The starting design is a 94-residue minibinder that lays its second and fourth helices against a largely helical surface of its target, a ferritin family protein from Thermotogota.

Target sequence: MDKLDLLNIALRIESTGYEGYAQLAEKTKGKMKEFFSHLAAQEREHFETFKTIFQKIEKHEEPQSWGDLEALGYWQAYAQVAIFPKISNPKVPATMQEAIHAAVEAEKESIIFYNGIKEYFEDKTEIQKIIQEEQKHLLDLLSLPDARK

Starting binder: DDEFIKILADIFIKMLEKAKKDNADIIFHFGLQQLLDRAQKDLSNGGSFDLFVKILKELKDVAIKVNPENADFYKMQYKYILRKIKKIKKKLEQ

The predicted pose of the binder on its target:
Amino acid sequence: MDKLDLLNIALRIESTGYEGYAQLAEKTKGKMKEFFSHLAAQEREHFETFKTIFQKIEKHEEPQSWGDLEALGYWQAYAQVAIFPKISNPKVPATMQEAIHAAVEAEKESIIFYNGIKEYFEDKTEIQKIIQEEQKHLLDLLSLPDARK
Amino acid sequence: DDEFIKILADIFIKMLEKAKKDNADIIFHFGLQQLLDRAQKDLSNGGSFDLFVKILKELKDVAIKVNPENADFYKMQYKYILRKIKKIKKKLEQ
């Protein structure tokens, strides 16, 4: 169990988010297409950030204390319960309303997860920037008419 | 059953072959994780470890062909996933 496992979860979150937003962009037109294309592009940027951190740690493994091992185990278990069921076997949304609700939930889970793990990385500032961008994604999604229920 | 994972692999290989270079890393990683999730299930039900390793190698080689600038990333991810699936296989044999 190591920090690479947490980064792999982050990479899974971002790659799944990219594919989801890219599909929504393909299915929409006009301002909605521009909106989802922008979100997809930001997810790709986040993927690149976590990829860089992953490569850095793979080359120069950071020391881990006993407390870090317990924290790593907690967040891996959190991902198993809250994150992986949604990204390992995603339900295909039948409507735009379902797609927006799923995106809202995915953004909430990424914000929770990234806040939980950021303190274990030297790259805390980069991760905090991603959290702020995911928070903006969440607010923008919630402002859409299809988010209301 | 090994037939589903072959179909899934072909889907991701084709997605990767059609990908722009900018998207190759993401598509590779997404496909790799979906294949790992399936392989974990298949290994528990008598699926072939050797088939999964062949699929991983093919996906890696296609990614390198599509975007050779990032070959180190694809090789690094391949090694990482191989370590994970080997650990799973050993636990199943205990």

Helix 2 runs past the target's Arg12, Ser15, Tyr18 and Phe47, while helix 4 faces Asp5, Lys51, Phe54 and Glu58. All structures and outcomes here come from computer models, not from experiment. Each mutant is compared with the parent sequence, the best design up to that point, and every mutation is in the binder.

The first mutant carries Ile26Leu in helix 2 and Phe73Glu in helix 4, and is predicted to bind far more weakly than the parent. Ile26 rests against the target's Ser15, Tyr18 and Phe47, and Phe73 against Phe47 and Lys51. The mutant cannot be placed reliably on the target, so its contacts are unknown. Disturbing the nonpolar cover of Phe47 is a plausible cause, but neither mutation can be singled out. Both are dropped.

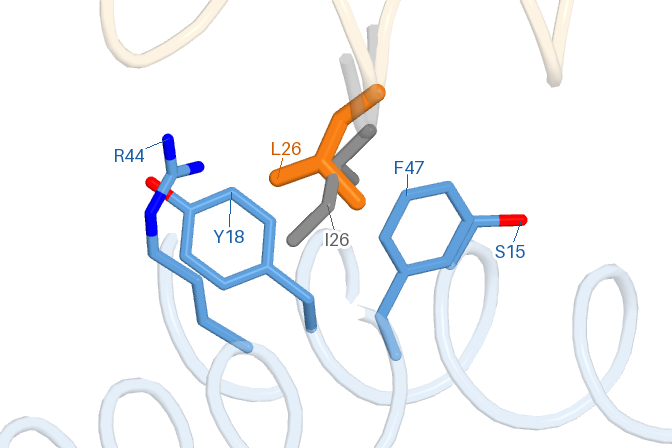
Ile26Leu near the target's Ser15, Tyr18, Arg44 and Phe47, with the old side chain gray, the new one orange and target residues blue. Dashes in these pictures mark polar contacts in a single prediction; the text follows the consensus of the predictions, so the two can differ.

The Gln33Asn mutant, in helix 2, is a stronger predicted binder than the parent. The shorter amide keeps the hydrogen bond to the target's Asn8 and the contact with Arg12. Nearby, the binder's His29 trades its bond to Asn8 for one to the Arg12 backbone, and Phe30 slips off Ser15 and Thr16. The benefit may come from this resettling. Asn33 is kept.

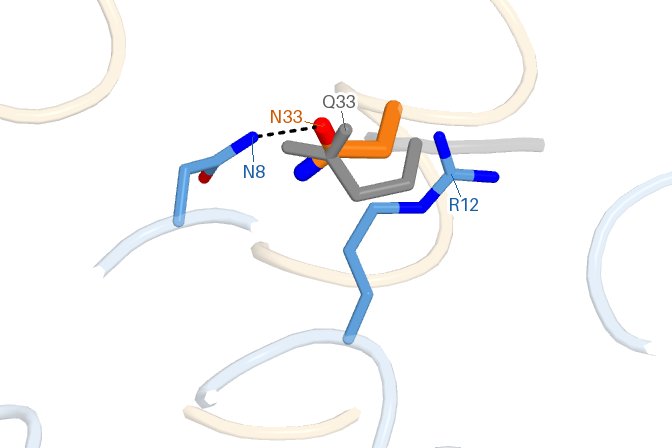
Gln33Asn beside the target's Asn8 and Arg12.

With Phe30Arg, the modelled complex forms far more readily. In the parent, this helix 2 phenylalanine has no lasting contact, whereas arginine lies along the target's Ser15 and Glu19. A bulky aromatic ring probably suits this polar patch poorly. Arg30 joins the parent sequence.

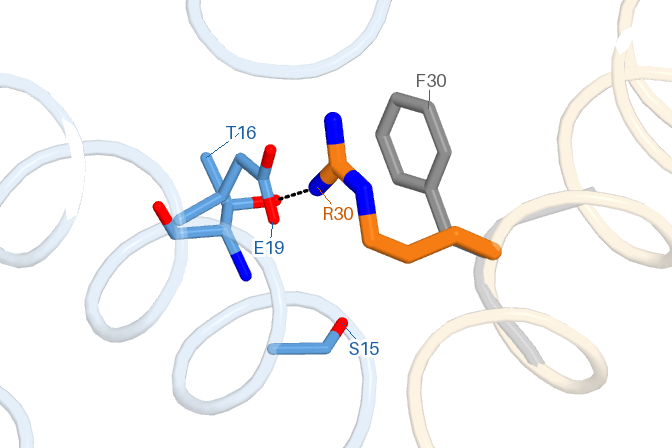
Phe30Arg facing the target's Ser15, Thr16 and Glu19.

Next come Met15Lys in helix 1 and Asn70Asp in a loop, and the predicted effect on binding is a gain. Binder position 15 stays clear of the target either way. Asn70 only grazes the target's Lys51, but Asp70 forms a salt bridge with it, and the binder's Asp25 gains contacts with Arg44 and Phe47. Charge pairing is an attractive explanation, though neither mutation is tested alone. Both are carried forward.

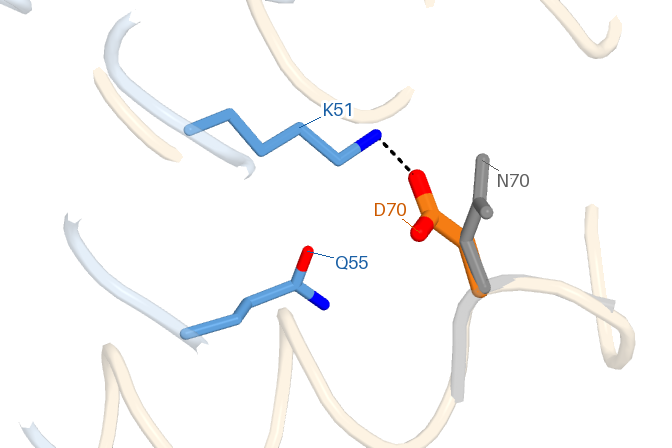
Asn70Asp near the target's Lys51 and Gln55.

Between the parent and Arg30Val, the prediction favors neither. Arginine, which by now also hydrogen-bonds to the target's Thr16, gives way to a valine that just brushes Ser15 and Glu19. The earlier gain may therefore owe more to removing phenylalanine than to adding a charge. Arg30 stays.

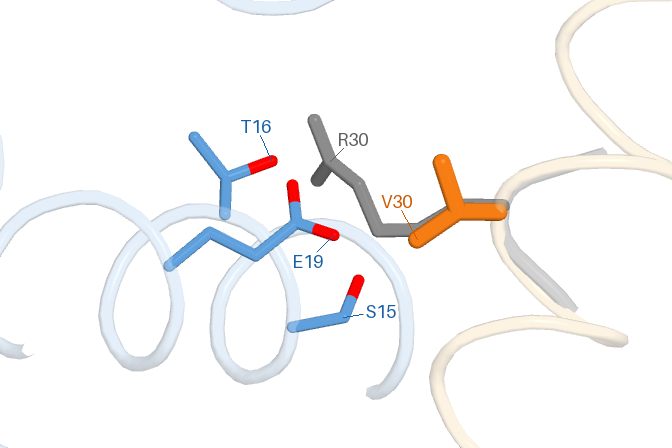
Arg30Val opposite the target's Ser15, Thr16 and Glu19.

The binder carrying Ile26Thr underperforms the parent in predicted binding. Isoleucine reaches the target's Ser15, Tyr18, Arg44 and Phe47, while threonine loses Tyr18 and Arg44. A smaller, more polar side chain presumably fills this partly aromatic site less well. Ile26 is retained.

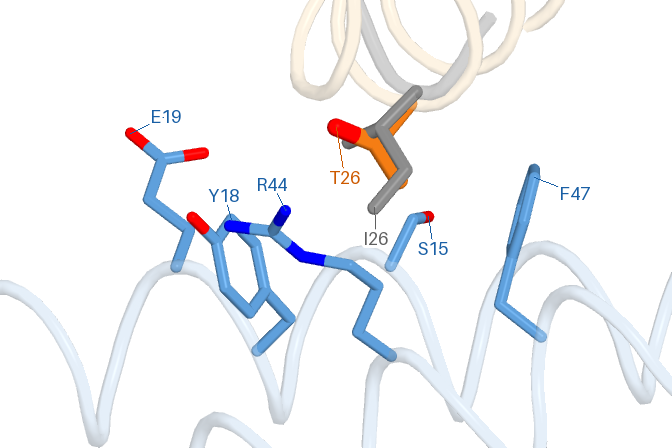
Ile26Thr among the target's Ser15, Tyr18, Glu19, Arg44 and Phe47.

The mutant with His29Phe in helix 2 and Lys87Arg in helix 4 is about equal to the parent in computed binding. Phenylalanine keeps histidine's contacts with the target's Leu11, Arg12 and Phe47 and adds Asn8 and Ser15, but cannot hydrogen-bond to the Arg12 backbone. Extra packing may offset the lost bond. Arg87 gives up the lysine's faint contact with the target's Met1. Neither mutation is adopted.

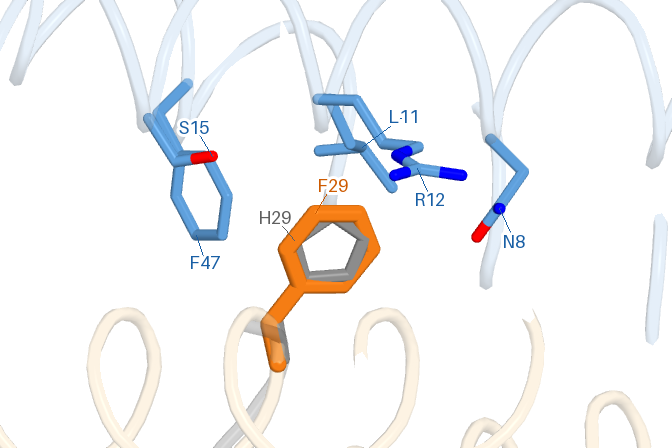
His29Phe among the target's Asn8, Leu11, Arg12, Ser15 and Phe47.

With Asp22Gln, the modelled complex forms about as readily as before. This helix 2 residue hydrogen-bonds to the target's Arg44 through the backbone, and the bond survives the change of side chain. The parent keeps Asp22.

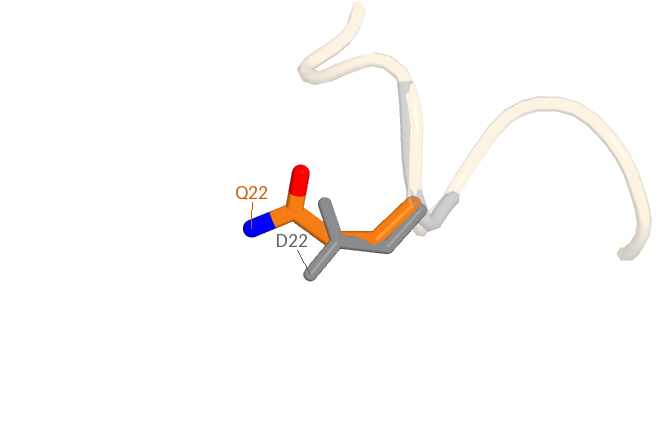
Asp22Gln, with no target residue near enough to draw.

Asn23Asp in helix 2, together with Ser48Gln in a loop, makes no real difference to predicted binding. Asn23 hydrogen-bonds to the target's Tyr18, which Asp23 only skims, and binder position 48 has no lasting contact in either form. The bond to Tyr18 seems dispensable, and the parent is unchanged.

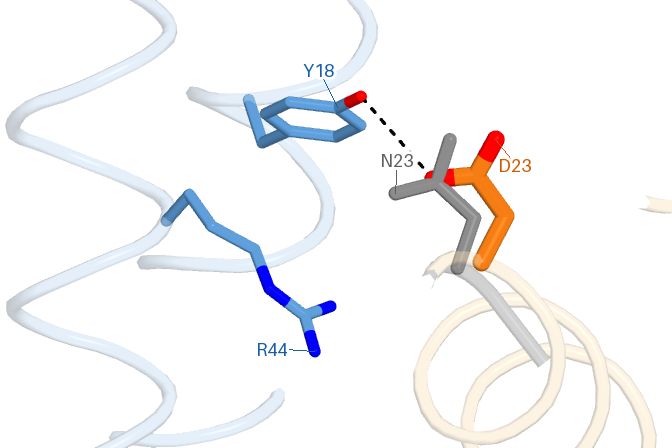
Asn23Asp near the target's Tyr18 and Arg44.

Of the parent and Tyr80Phe, in helix 4, neither is the better predicted binder. Both rings sit against the target's Leu4, Asp5, Asn8 and Phe54. Phenylalanine lacks the hydroxyl that bonds to Asp5, so that bond apparently adds little. Tyr80 stays.

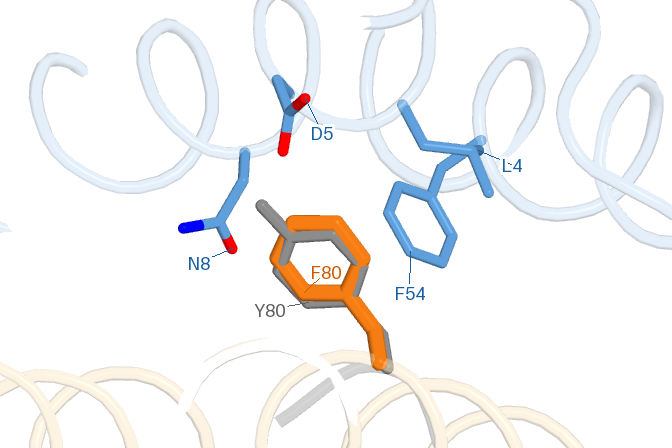
Tyr80Phe against the target's Leu4, Asp5, Asn8 and Phe54.

The binder carrying Lys84Glu, also in helix 4, matches the parent in modelled binding. A salt bridge with the target's Asp5 becomes a meeting of like charges, which would ordinarily be unfavorable. However, the binder's Arg83 now pairs with Asp5 and Phe73 reaches Leu11, which may compensate. The mutation is not kept.

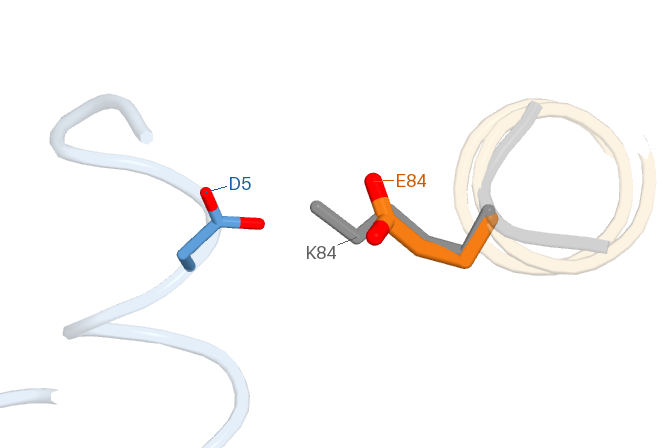
Lys84Glu beside the target's Asp5.

The neighboring Arg83Leu mutant is expected to bind about as well as the parent. A salt bridge with the target's Asp2 is exchanged for nonpolar contact with Met1. Both belong to the loop at the start of the target's chain, which may accommodate either chemistry. Arg83 remains.

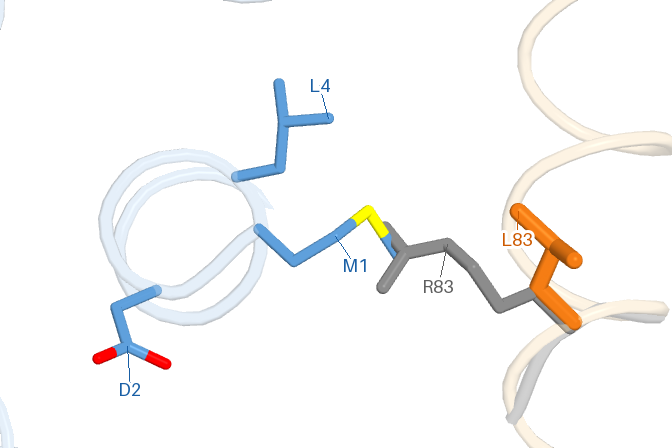
Arg83Leu near the target's Met1, Asp2 and Leu4.

With Lys84Leu, the complex is predicted to form just as readily. Leucine loses the salt bridge and hardly meets the target's Asp5. Since positive, negative and neutral side chains all fare alike, position 84 probably contributes little. The parent keeps its lysine.

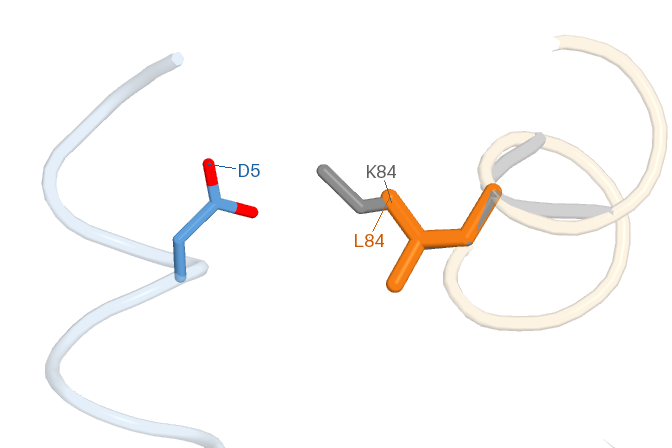
Lys84Leu next to the target's Asp5.

For Tyr80Asp, the computed consequence is a large loss of binding. Aspartate hydrogen-bonds to the target's Asn8, but abandons the ring's packing against Leu4 and Phe54 and puts a negative charge near Asp5. The binder's Asn33 also loses its bond to Asn8. Given that phenylalanine is tolerated, the missing ring is a likely cause, perhaps compounded by repulsion. Tyr80 is retained.

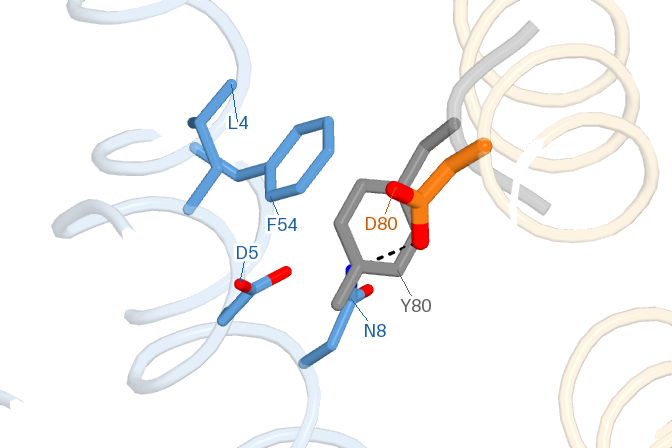
Tyr80Asp among the target's Leu4, Asp5, Asn8 and Phe54.

Between the parent and His29Met, the better predicted binder is the parent. Methionine still touches the target's Leu11 and Phe47, but loses both the packing and the backbone bond at Arg12. Histidine and phenylalanine each reach Arg12, which suggests that a flat ring fits here better than a flexible chain. His29 stays.

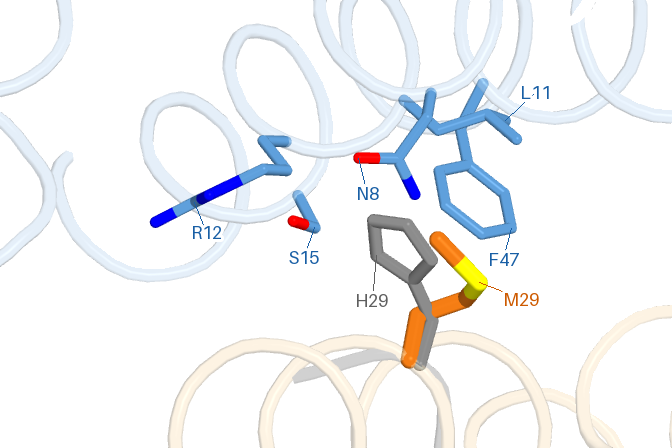
His29Met near the target's Asn8, Leu11, Arg12, Ser15 and Phe47.

The binder carrying Asp25Leu in helix 2 and Tyr80Asn falls far below the parent in predicted binding. Asp25, although close to the target's like-charged Glu48, forms salt bridges with Arg44 and Lys51 and touches Phe47. Leucine merely leans on Lys51. Asn80 gives up the tyrosine's contacts and only grazes Phe54 and Glu58. The result agrees with a need for a ring at position 80, but the share due to Asp25Leu is unknown. Both are discarded.

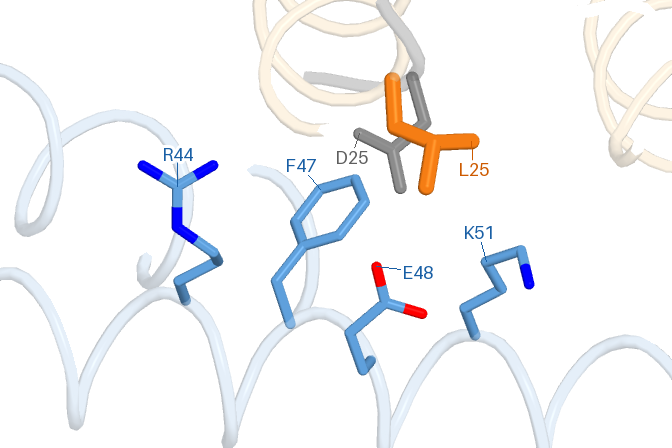
Asp25Leu facing the target's Arg44, Phe47, Glu48 and Lys51.

The Arg30Lys mutant is no different from the parent in expected binding. Lysine keeps the contact with the target's Ser15, loses the bond to Thr16 and forms a salt bridge with Glu19. As valine does equally well, no particular polar contact seems necessary here. Arg30 is kept.

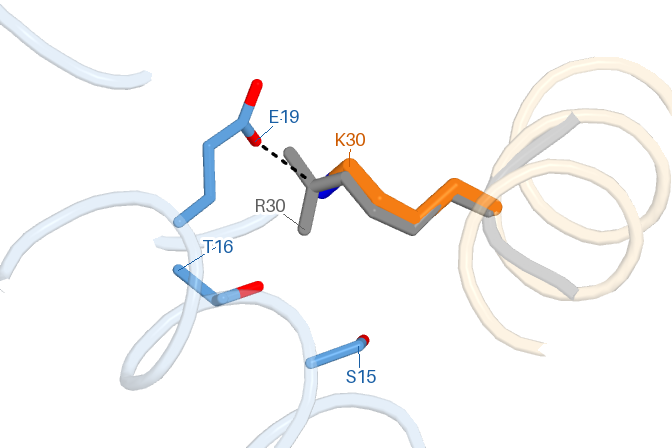
Arg30Lys beside the target's Ser15, Thr16 and Glu19.

The best design overall carries Met15Lys, Phe30Arg, Gln33Asn and Asn70Asp. It is predicted to bind far better than the starting design, and its interface is modelled with confidence.

Final binder: DDEFIKILADIFIKKLEKAKKDNADIIFHRGLNQLLDRAQKDLSNGGSFDLFVKILKELKDVAIKVNPEDADFYKMQYKYILRKIKKIKKKLEQ

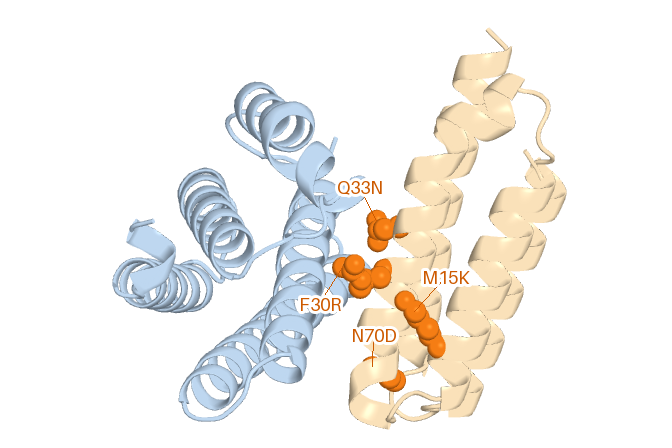
The final complex, with the target pale blue, the binder pale orange and side chains that differ from the start as orange spheres.

For this target, the predictions favor a well-filled, largely nonpolar center. Binder position 80 does best with an aromatic ring against the target's Leu4 and Phe54, position 26 with isoleucine between Tyr18 and Phe47, and position 29 with a ring that reaches Leu11, Arg12 and Phe47. Phe73 also covers the target's Phe47, though it is never varied alone.

Around that center, the predictions prefer asparagine to glutamine at 33, and accept arginine, lysine or valine at 30. Aspartates at 25 and 70 complement the target's Arg44 and Lys51, but their individual worth is unresolved. Positions 22, 23, 83 and 84 tolerate the changes tried. The choices the predictions warn against are phenylalanine at 30, threonine at 26, methionine at 29, a small polar or acidic residue at 80, and the combination of Leu26 with Glu73.